Substitutions in an antibody Fv against a WGR domain

The target is a WGR domain-containing protein from Pseudomonadota (predicted DNA-binding domain in MolR): MRRFELIEGNSSKFWEVEQAASDLNIRWGRIGTAGQSQTKPCADAAKASAAPTRLVAEKTGKGYAEKSVSRRARRSAHRRRNPRR

The starting Fv, with heavy chain (HC) and light chain (LC): VH: EVQLQESGPSLVKPSQTLSLTCSVTGDSVTSGRWSWIRKFPGNKLEYMGYILYSGRTGYHPSLKSRISITRDTSKNQYYLQLNSVTTEDTATYYCASPSLEVWGAGTTVTVSS VL: DIVLTQSPATLSVTPGDSVSLSCRASQSLHEVLHWYQQKSHESPRLLIKYASESLSGIPSRFSGSGSGTDFTLSINSVETEDFGMYFCQQNVHPIYTFGGGTKLEIK

Predicted structure:
Amino acid sequence: MRRFELIEGNSSKFWEVEQAASDLNIRWGRIGTAGQSQTKPCADAAKASAAPTRLVAEKTGKGYAEKSVSRRARRSAHRRRNPRR
Amino acid sequence: EVQLQESGPSLVKPSQTLSLTCSVTGDSVTSGRWSWIRKFPGNKLEYMGYILYSGRTGYHPSLKSRISITRDTSKNQYYLQLNSVTTEDTATYYCASPSLEVWGAGTTVTVSS
Amino acid sequence: DIVLTQSPATLSVTPGDSVSLSCRASQSLHEVLHWYQQKSHESPRLLIKYASESLSGIPSRFSGSGSGTDFTLSINSVETEDFGMYFCQQNVHPIYTFGGGTKLEIK
């Protein structure tokens, strides 16, 4: 899982991408919130492995910076989605 | 609509500091990632570094000890400072918008005694 | 370091010829490879983004192809205004790199 953040004035946003088999799990929102999520199916695992490269380049070109994310720091499997979704 | 223009000296002596200004119109330097690139004699391009909306910077490893990129948000400008120049720093210097979509006109800097 | 190797270094053609310029990457870029044109005394101009995406205002005779490590810029029926330098560029890594360039010149 890869995480990117953009802090600009009073705005603080995150964007995350993770490959799960042939799918991409994407999350985004205000830093400190659960945010919103989307699962994008790809044709196969090779396509899912390739797709993040462009998305990341678009985000970093806009000024997002990559952050380290510890998998042990993730909440339990019962983690609830952002209610606003 | 987005326009960039480099300004600064055309001649700098060895061991001095090269200082350049990029003036930006049509967008804010606090929005996205703003870059400096140079082109050497012989048509080789080198990405020098960037400044983010937050003021954080990233630099080419070979320049890290001598380069500084800063900004003045009230003037919508950002700056390149390159310390301890040598004749190998003779180049045309460009500033560029996020994702290098729009480039300034370029300014040629000669480092010579 | 992501190294971009352009070939040939110089390409001599007659106006009306169709040509292909090569860019090879030291590691997979997937599609994240861009092409720039630079004519004498001008700044670089973005021609093609993400290997094959056209841009408004760029003549349709310019097209890009490839993915992974092998990329091609094609110019169908070169015009006299096309002579100059062509560079490929990657932004997969935060410190961008450029290819060494291909000079397109009149034969």

The site spans a target strand (Glu5 to Glu8), a helix (Ser49 to Lys62) and the following loop (Gly63 to Lys67). Binder residues are marked HC or LC and numbered sequentially along each chain; unmarked residues are the target's. All structures and binding effects come from computer prediction, not measurement. Each design is compared with the reference, the best design so far.

1. What happens with HC Thr30 to Lys and LC Tyr50 to Glu? Predicted binding is weaker. HC Thr30 only grazes Glu8, while LC Tyr50, in CDR-L2, lies against Arg54. Both new charges look complementary, but glutamate gives up a ring that can support arginine's flat end. The variant cannot be placed reliably, so that explanation is an inference.

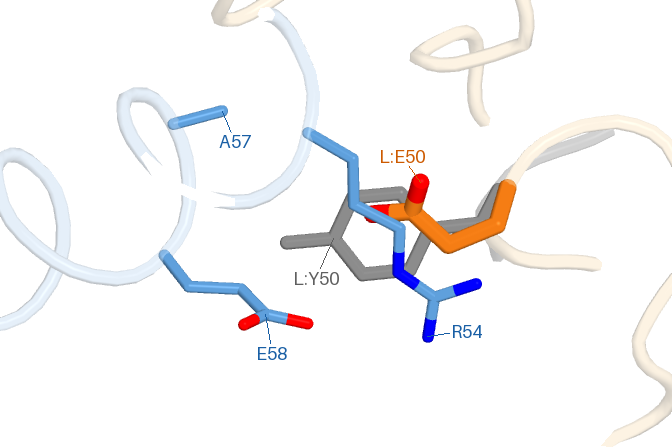
LC Tyr50 to Glu, overlaid on the reference pose near Arg54, with the old side chain gray, the new one orange and target residues blue. Only one of the repeated predictions is pictured each time, with dashes for its possible hydrogen bonds; a bond that most other predictions lack is treated as absent in the text.

2. How do LC His30 to Trp and LC Val32 to Thr fare? The design ranks lower. In CDR-L1, LC His30 packs against Ala50 and Thr53 and hydrogen-bonds to the latter, while LC Val32 covers Thr53, Arg54 and Ala57. Extra bulk or a hydroxyl may suit this helix face poorly, though the new pose is uncertain.

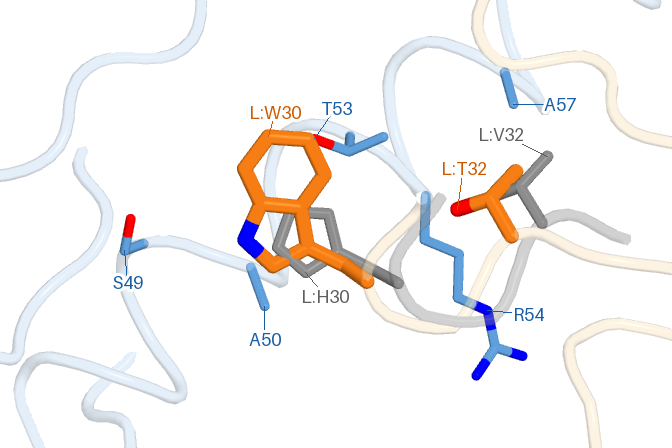
LC His30 to Trp and LC Val32 to Thr beside Ala50, Thr53, Arg54 and Ala57.

3. What about HC Leu52 to Met, LC Leu29 to Ile and LC His30 to Tyr? Predicted affinity falls. Both leucines are marginal, HC Leu52 near Gly63 and Ala65, LC Leu29 near Thr53. A longer ring at LC 30 might fit the helix less well, but no dependable pose shows it.

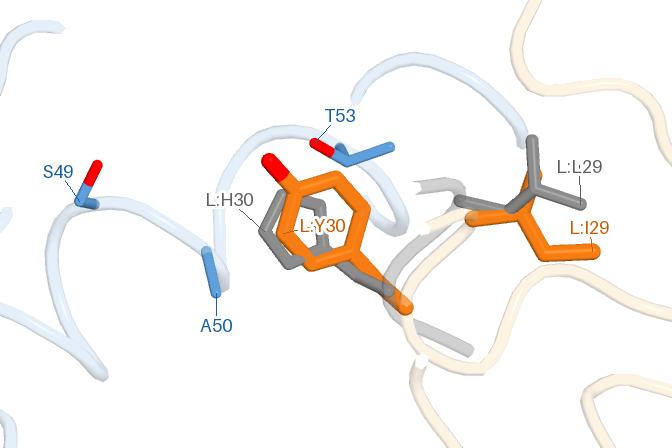
LC His30 to Tyr and LC Leu29 to Ile near Ser49, Ala50 and Thr53.

4. What follows from HC Pro98 to Phe with LC His30 to Leu? The pair is predicted to be tolerated, ranking about level. HC Pro98, in CDR-H3, just brushes Gly61. Leucine cannot hydrogen-bond to Thr53, which hints that this bond is dispensable, although the variant's placement is doubtful.

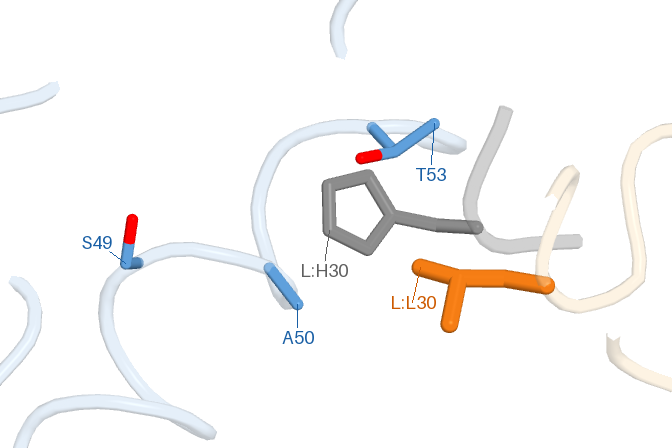
LC His30 to Leu near Ser49, Ala50 and Thr53.

5. How does the Fv respond to HC Arg33 to Gly, HC Leu52 to Ile and LC Tyr50 to Phe? The modelled interaction gets weaker. HC Arg33 skims Thr60 through Gly63, and glycine removes that side chain. The other substitutions are conservative, with phenylalanine keeping a ring for Arg54. No reliable pose emerges, and the three effects cannot be separated.

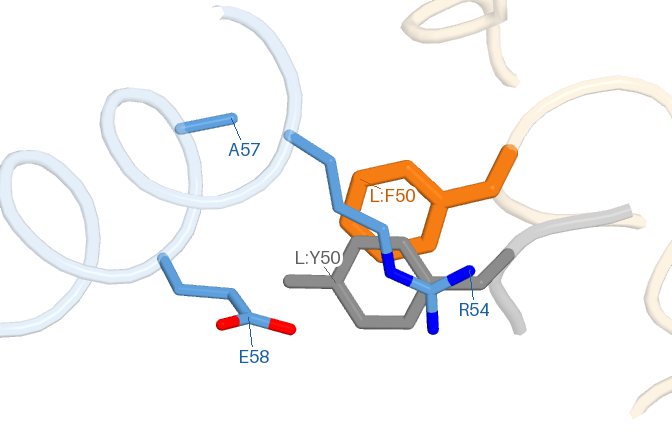
LC Tyr50 to Phe near Arg54, Ala57 and Glu58.

6. What is the effect of LC Glu31 to Gln and LC Val32 to Ile? Together they are predicted to be damaging. LC Glu31 forms a salt bridge with Arg54 that neutral glutamine cannot keep, and isoleucine adds bulk against the helix. Either could matter, as the new contacts are unresolved.

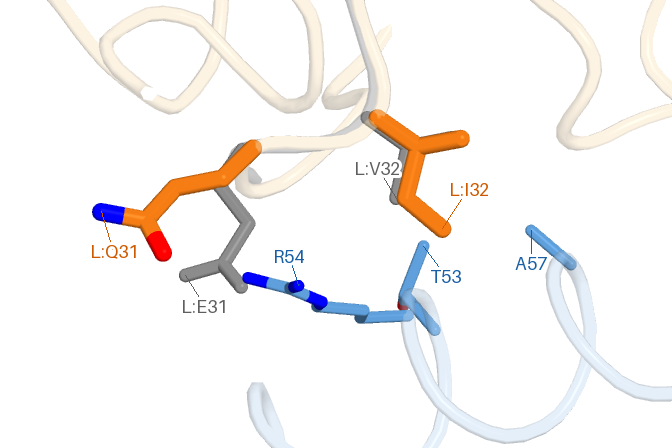
LC Glu31 to Gln and LC Val32 to Ile, overlaid on the reference pose near Thr53, Arg54 and Ala57.

7. Where do HC Thr30 to Ser, HC Ser54 to Asp and HC Ser99 to Gly leave the design? Predicted affinity is about unchanged. The first two positions lose faint contacts with Glu8 and Ile7, and HC Gly99 grazes Gly61 as serine did. HC Ser31 now packs on Glu8. These small shifts at the rim apparently balance.

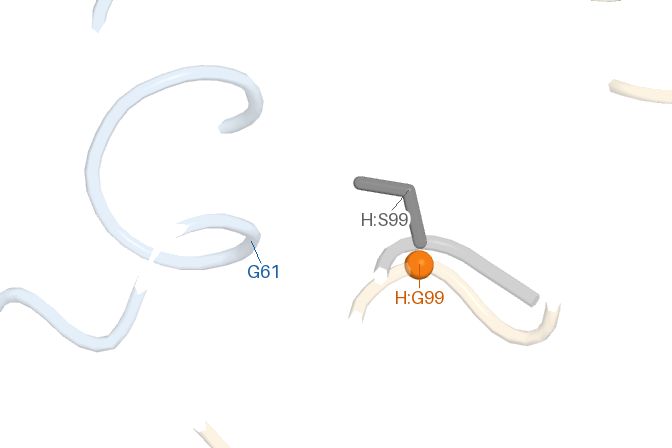
HC Ser99 to Gly beside Gly61.

8. What comes of HC Gly32 to Gln and LC Glu53 to Gln? Predicted binding is weaker. HC Gly32 sits near Lys62 and Gly63, where a side chain may lack room. LC Glu53 supplies another salt bridge to Arg54, which the amide forfeits. With the pose unsettled, both causes remain plausible.

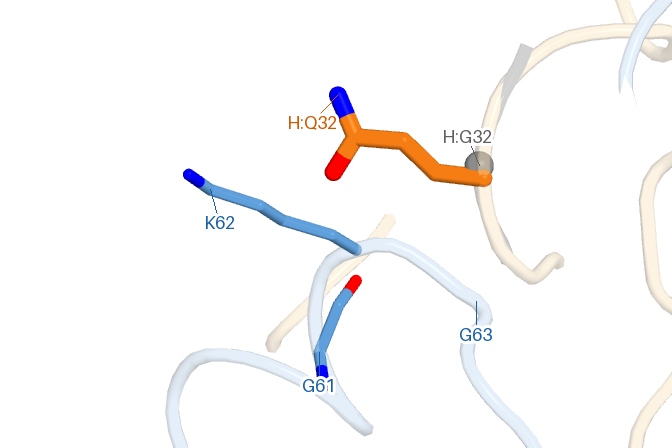
HC Gly32 to Gln near Gly61, Lys62 and Gly63.

9. How do HC Arg33 to Asp and LC His30 to Lys compare? They rank lower. Aspartate shortens the side chain near the helix end and reverses its charge. Lysine replaces the ring on Ala50 and Thr53 with a positive charge, perhaps unwelcome on a helix bearing Arg54. Neither has trustworthy modelled contacts.

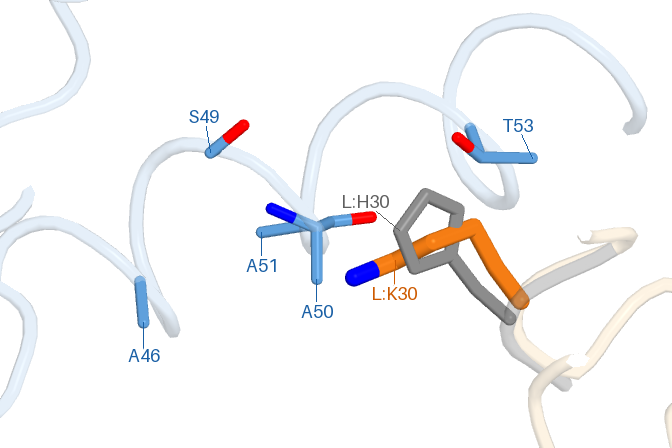
LC His30 to Lys, overlaid on the reference pose near Ser49, Ala50 and Thr53.

10. What results from HC Arg56 to Asp, HC Ser99 to Thr and LC Glu31 to Ala? Predicted affinity falls. Aspartate should relieve the like-charge pairing of HC Arg56 with Lys67, and threonine alters only a slight contact with Gly61. Alanine, however, removes a salt bridge to Arg54. That loss may dominate, as it may in design 6, though the pose is again unreliable.

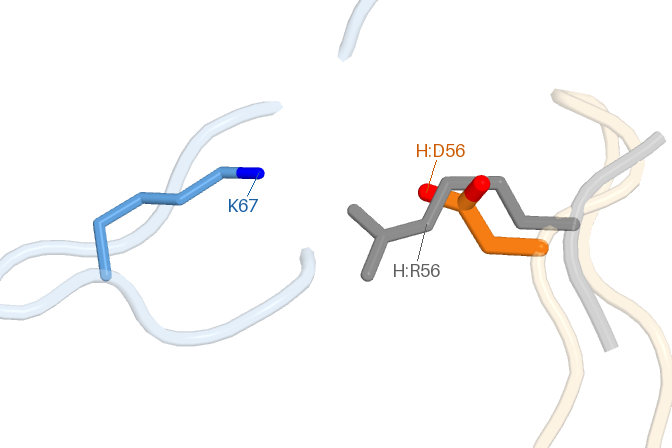
HC Arg56 to Asp beside Lys67.

11. What if CDR-L1 takes LC Leu29 to Ser, LC His30 to Thr and LC Val32 to Asn? The modelled interaction gets weaker. Small polar side chains replace those facing Ala50, Thr53 and Ala57. They probably cover this largely nonpolar surface less well, but the model finds no convincing placement.

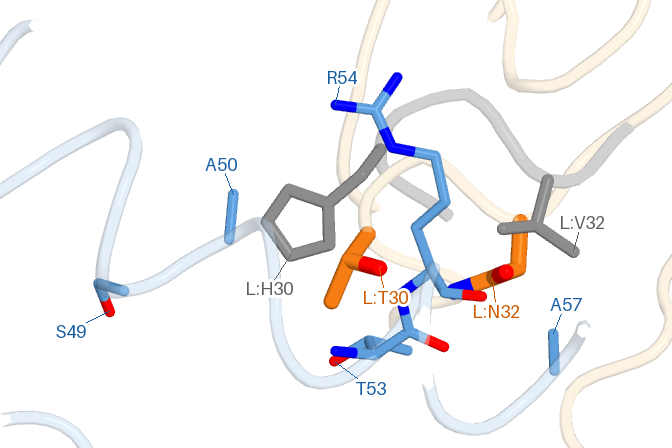
LC His30 to Thr and LC Val32 to Asn near Ala50, Thr53, Arg54 and Ala57.

12. What do HC Leu52 to Ile and HC Pro98 to Ser do? Predicted binding is stronger, and this design becomes the reference. HC Ile52, in CDR-H2, packs on Gly63, which leucine only grazed, while HC Ser98 stays marginal at Gly61. The gain comes despite LC His30 losing its hydrogen bond and LC Val32 its packing on Ala57. Isoleucine's branching may suit the exposed glycine backbone, but it also appears in the lower-ranked design 5 and is never tested alone.

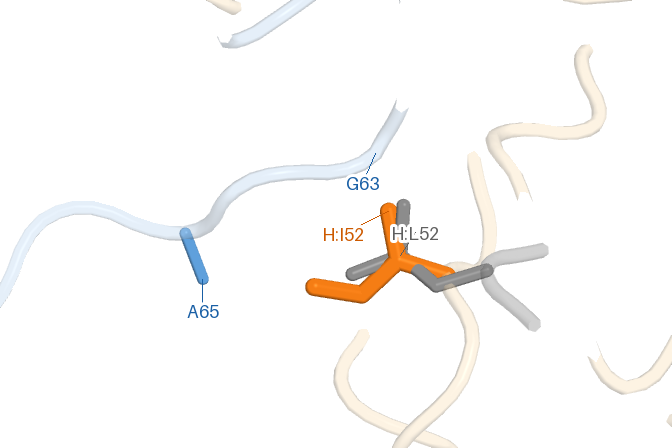
HC Leu52 to Ile near Gly63 and Ala65.

13. What is the result of HC Thr30 to Ser with HC Tyr53 to Asn? Predicted affinity rises sharply, and both are carried forward. HC 30 has no steady contact before or after. In the reference, HC Tyr53 hydrogen-bonds to the Glu5 backbone and packs on Leu6, Ile7 and Gly63. HC Asn53 keeps Leu6 and hydrogen-bonds to the Ile7 backbone and to Glu8, while HC Ser54 gains packing on Ile7. A compact amide that both donates and accepts hydrogen bonds plausibly suits this strand.

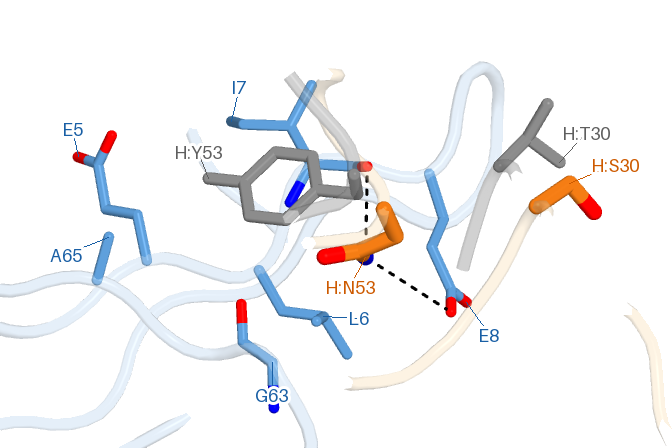
HC Tyr53 to Asn and HC Thr30 to Ser, with Glu5 to Glu8, Gly63 and Ala65.

14. How do HC Ser31 to Ile and LC Leu29 to Ala perform? The design ranks far lower. The original residues only brush Glu8 and Thr53, so their contacts do not explain the size of the drop, and the new pose is uncertain. Isoleucine might crowd the acid, or alanine might undermine CDR-L1.

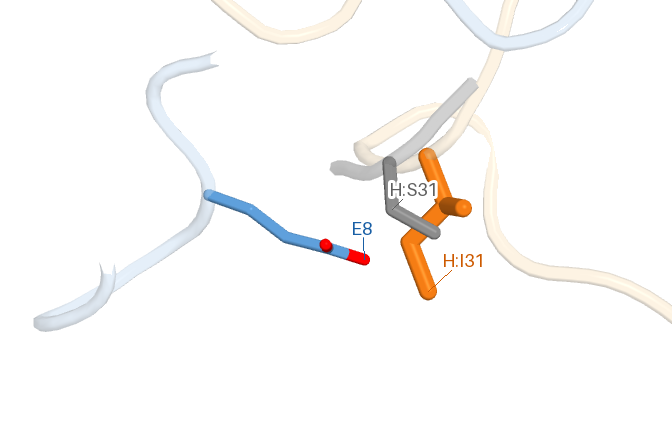
HC Ser31 to Ile beside Glu8.

15. What about HC Ser99 to His with LC Tyr50 to Thr? Predicted binding is much weaker. Histidine adds bulk where serine just reaches Ala57 and Gly61, and threonine removes the ring from Arg54. Crowding and lost packing are both possible, with no credible pose to distinguish them.

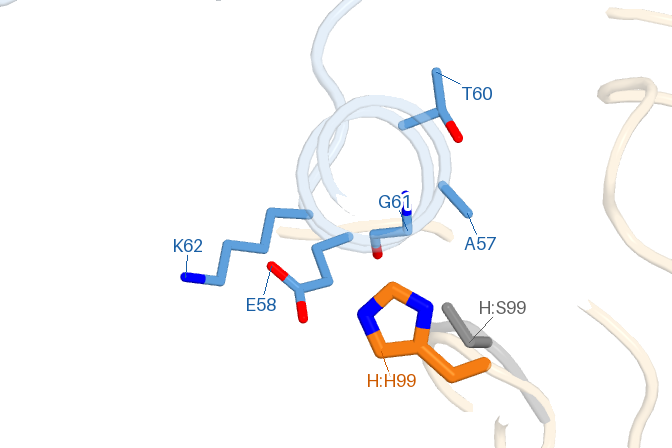
HC Ser99 to His, overlaid on the reference pose near Ala57, Thr60 and Gly61.

16. What happens with LC Tyr50 to Met and LC Tyr96 to Gln? The pair is predicted to be severely damaging. Flexible side chains replace one ring resting on Arg54 and another, in CDR-L3, grazing Gly61. The variant's contacts are undetermined. Design 5 also ranks lower with phenylalanine at LC 50, so tyrosine itself may matter, though other substitutions always accompany its loss.

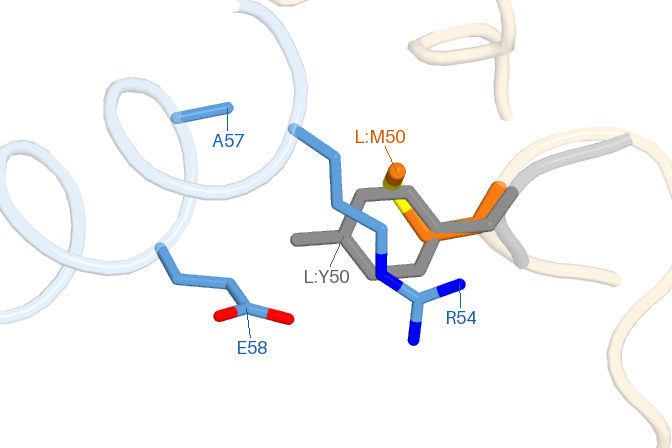
LC Tyr50 to Met, overlaid on the reference pose near Arg54, Ala57 and Glu58.

17. What follows from HC Asn53 to Tyr, HC Ser54 to Asp and LC His93 to Thr? The modelled interaction holds about steady. HC Tyr53 trades asparagine's hydrogen bonds for packing on Glu5, Leu6, Ile7 and Ala65. HC Asp54 exchanges Ile7 packing for a salt bridge with Lys67, and LC 93 stays out of steady contact. HC Ser31 packs on and hydrogen-bonds to Glu8, and HC Ile52 takes over Ala65 from HC Arg56. Gains and losses seem to cancel, and the reference stays.

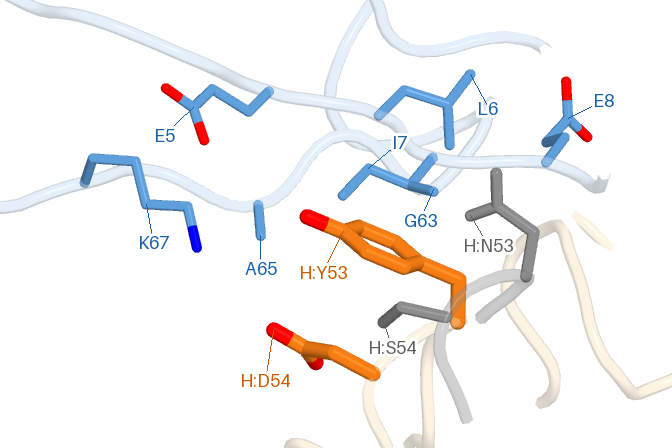
HC Asn53 to Tyr and HC Ser54 to Asp, with Glu5 to Glu8, Ala65 and Lys67.

18. How do HC Asn53 to Tyr, HC Ser54 to Ala and HC Arg56 to Tyr fare? The combination is predicted to be advantageous and becomes the reference. HC Tyr53 packs as in design 17 and also hydrogen-bonds to the Glu5 backbone. HC Ala54 has no steady contact, and HC Tyr56 gives up Ala65 and just reaches Lys67. HC Ile52 gains Ala65, HC Ser31 packs on Glu8, and the HC Gly32 backbone hydrogen-bonds to Glu8. Removing a positive charge near Lys67 may help, but no substitution is isolated.

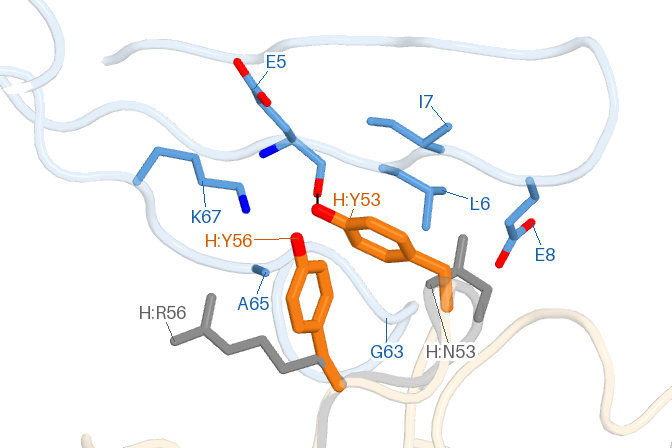
HC Asn53 to Tyr and HC Arg56 to Tyr, with Glu5 to Glu8, Ala65 and Lys67.

Design 18 is the best overall and ranks far above the start, with a moderately confident predicted interface. It carries HC Ser30, Ile52, Ala54, Tyr56 and Ser98, with HC Tyr53 restored and the LC unchanged.

Its sequence: VH: EVQLQESGPSLVKPSQTLSLTCSVTGDSVSSGRWSWIRKFPGNKLEYMGYIIYAGYTGYHPSLKSRISITRDTSKNQYYLQLNSVTTEDTATYYCASSSLEVWGAGTTVTVSS VL: DIVLTQSPATLSVTPGDSVSLSCRASQSLHEVLHWYQQKSHESPRLLIKYASESLSGIPSRFSGSGSGTDFTLSINSVETEDFGMYFCQQNVHPIYTFGGGTKLEIK

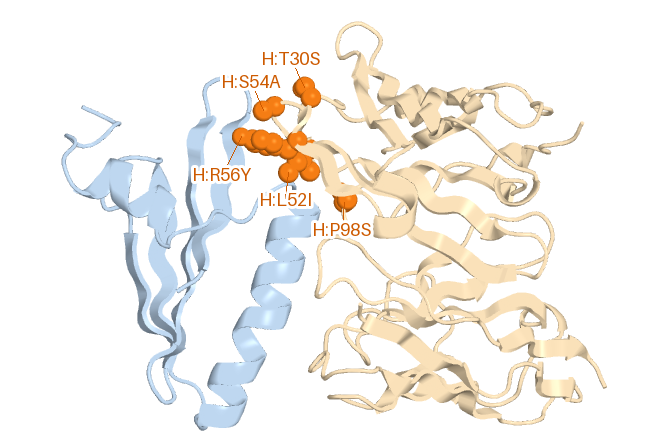
The final complex, with the target pale blue, the binder pale orange and side chains that differ from the start as orange spheres.

On the target helix, the predictions favor surrounding Arg54 with acids at LC 31 and LC 53 and tyrosine at LC 50. Ala50 and Thr53 take modest packing side chains, supplied by LC His30, LC Val32 and LC Val92, while HC Arg33 rests on Gly61.

On the strand and loop, they favor isoleucine at HC 52 against Gly63 and Ala65, and a side chain at HC 53 that both packs and hydrogen-bonds to the strand backbone. Asparagine or tyrosine can serve, depending on the neighbors. Small residues at HC 31 and HC 32 suit Glu8, and the top design has a neutral HC 56 near Lys67.

The predictions argue against neutralizing the acids around Arg54, replacing LC Tyr50, making LC 32 polar, or adding bulk at HC 31, HC 32 and HC 99. These warnings rest on combined substitutions with uncertain poses, so each is tentative.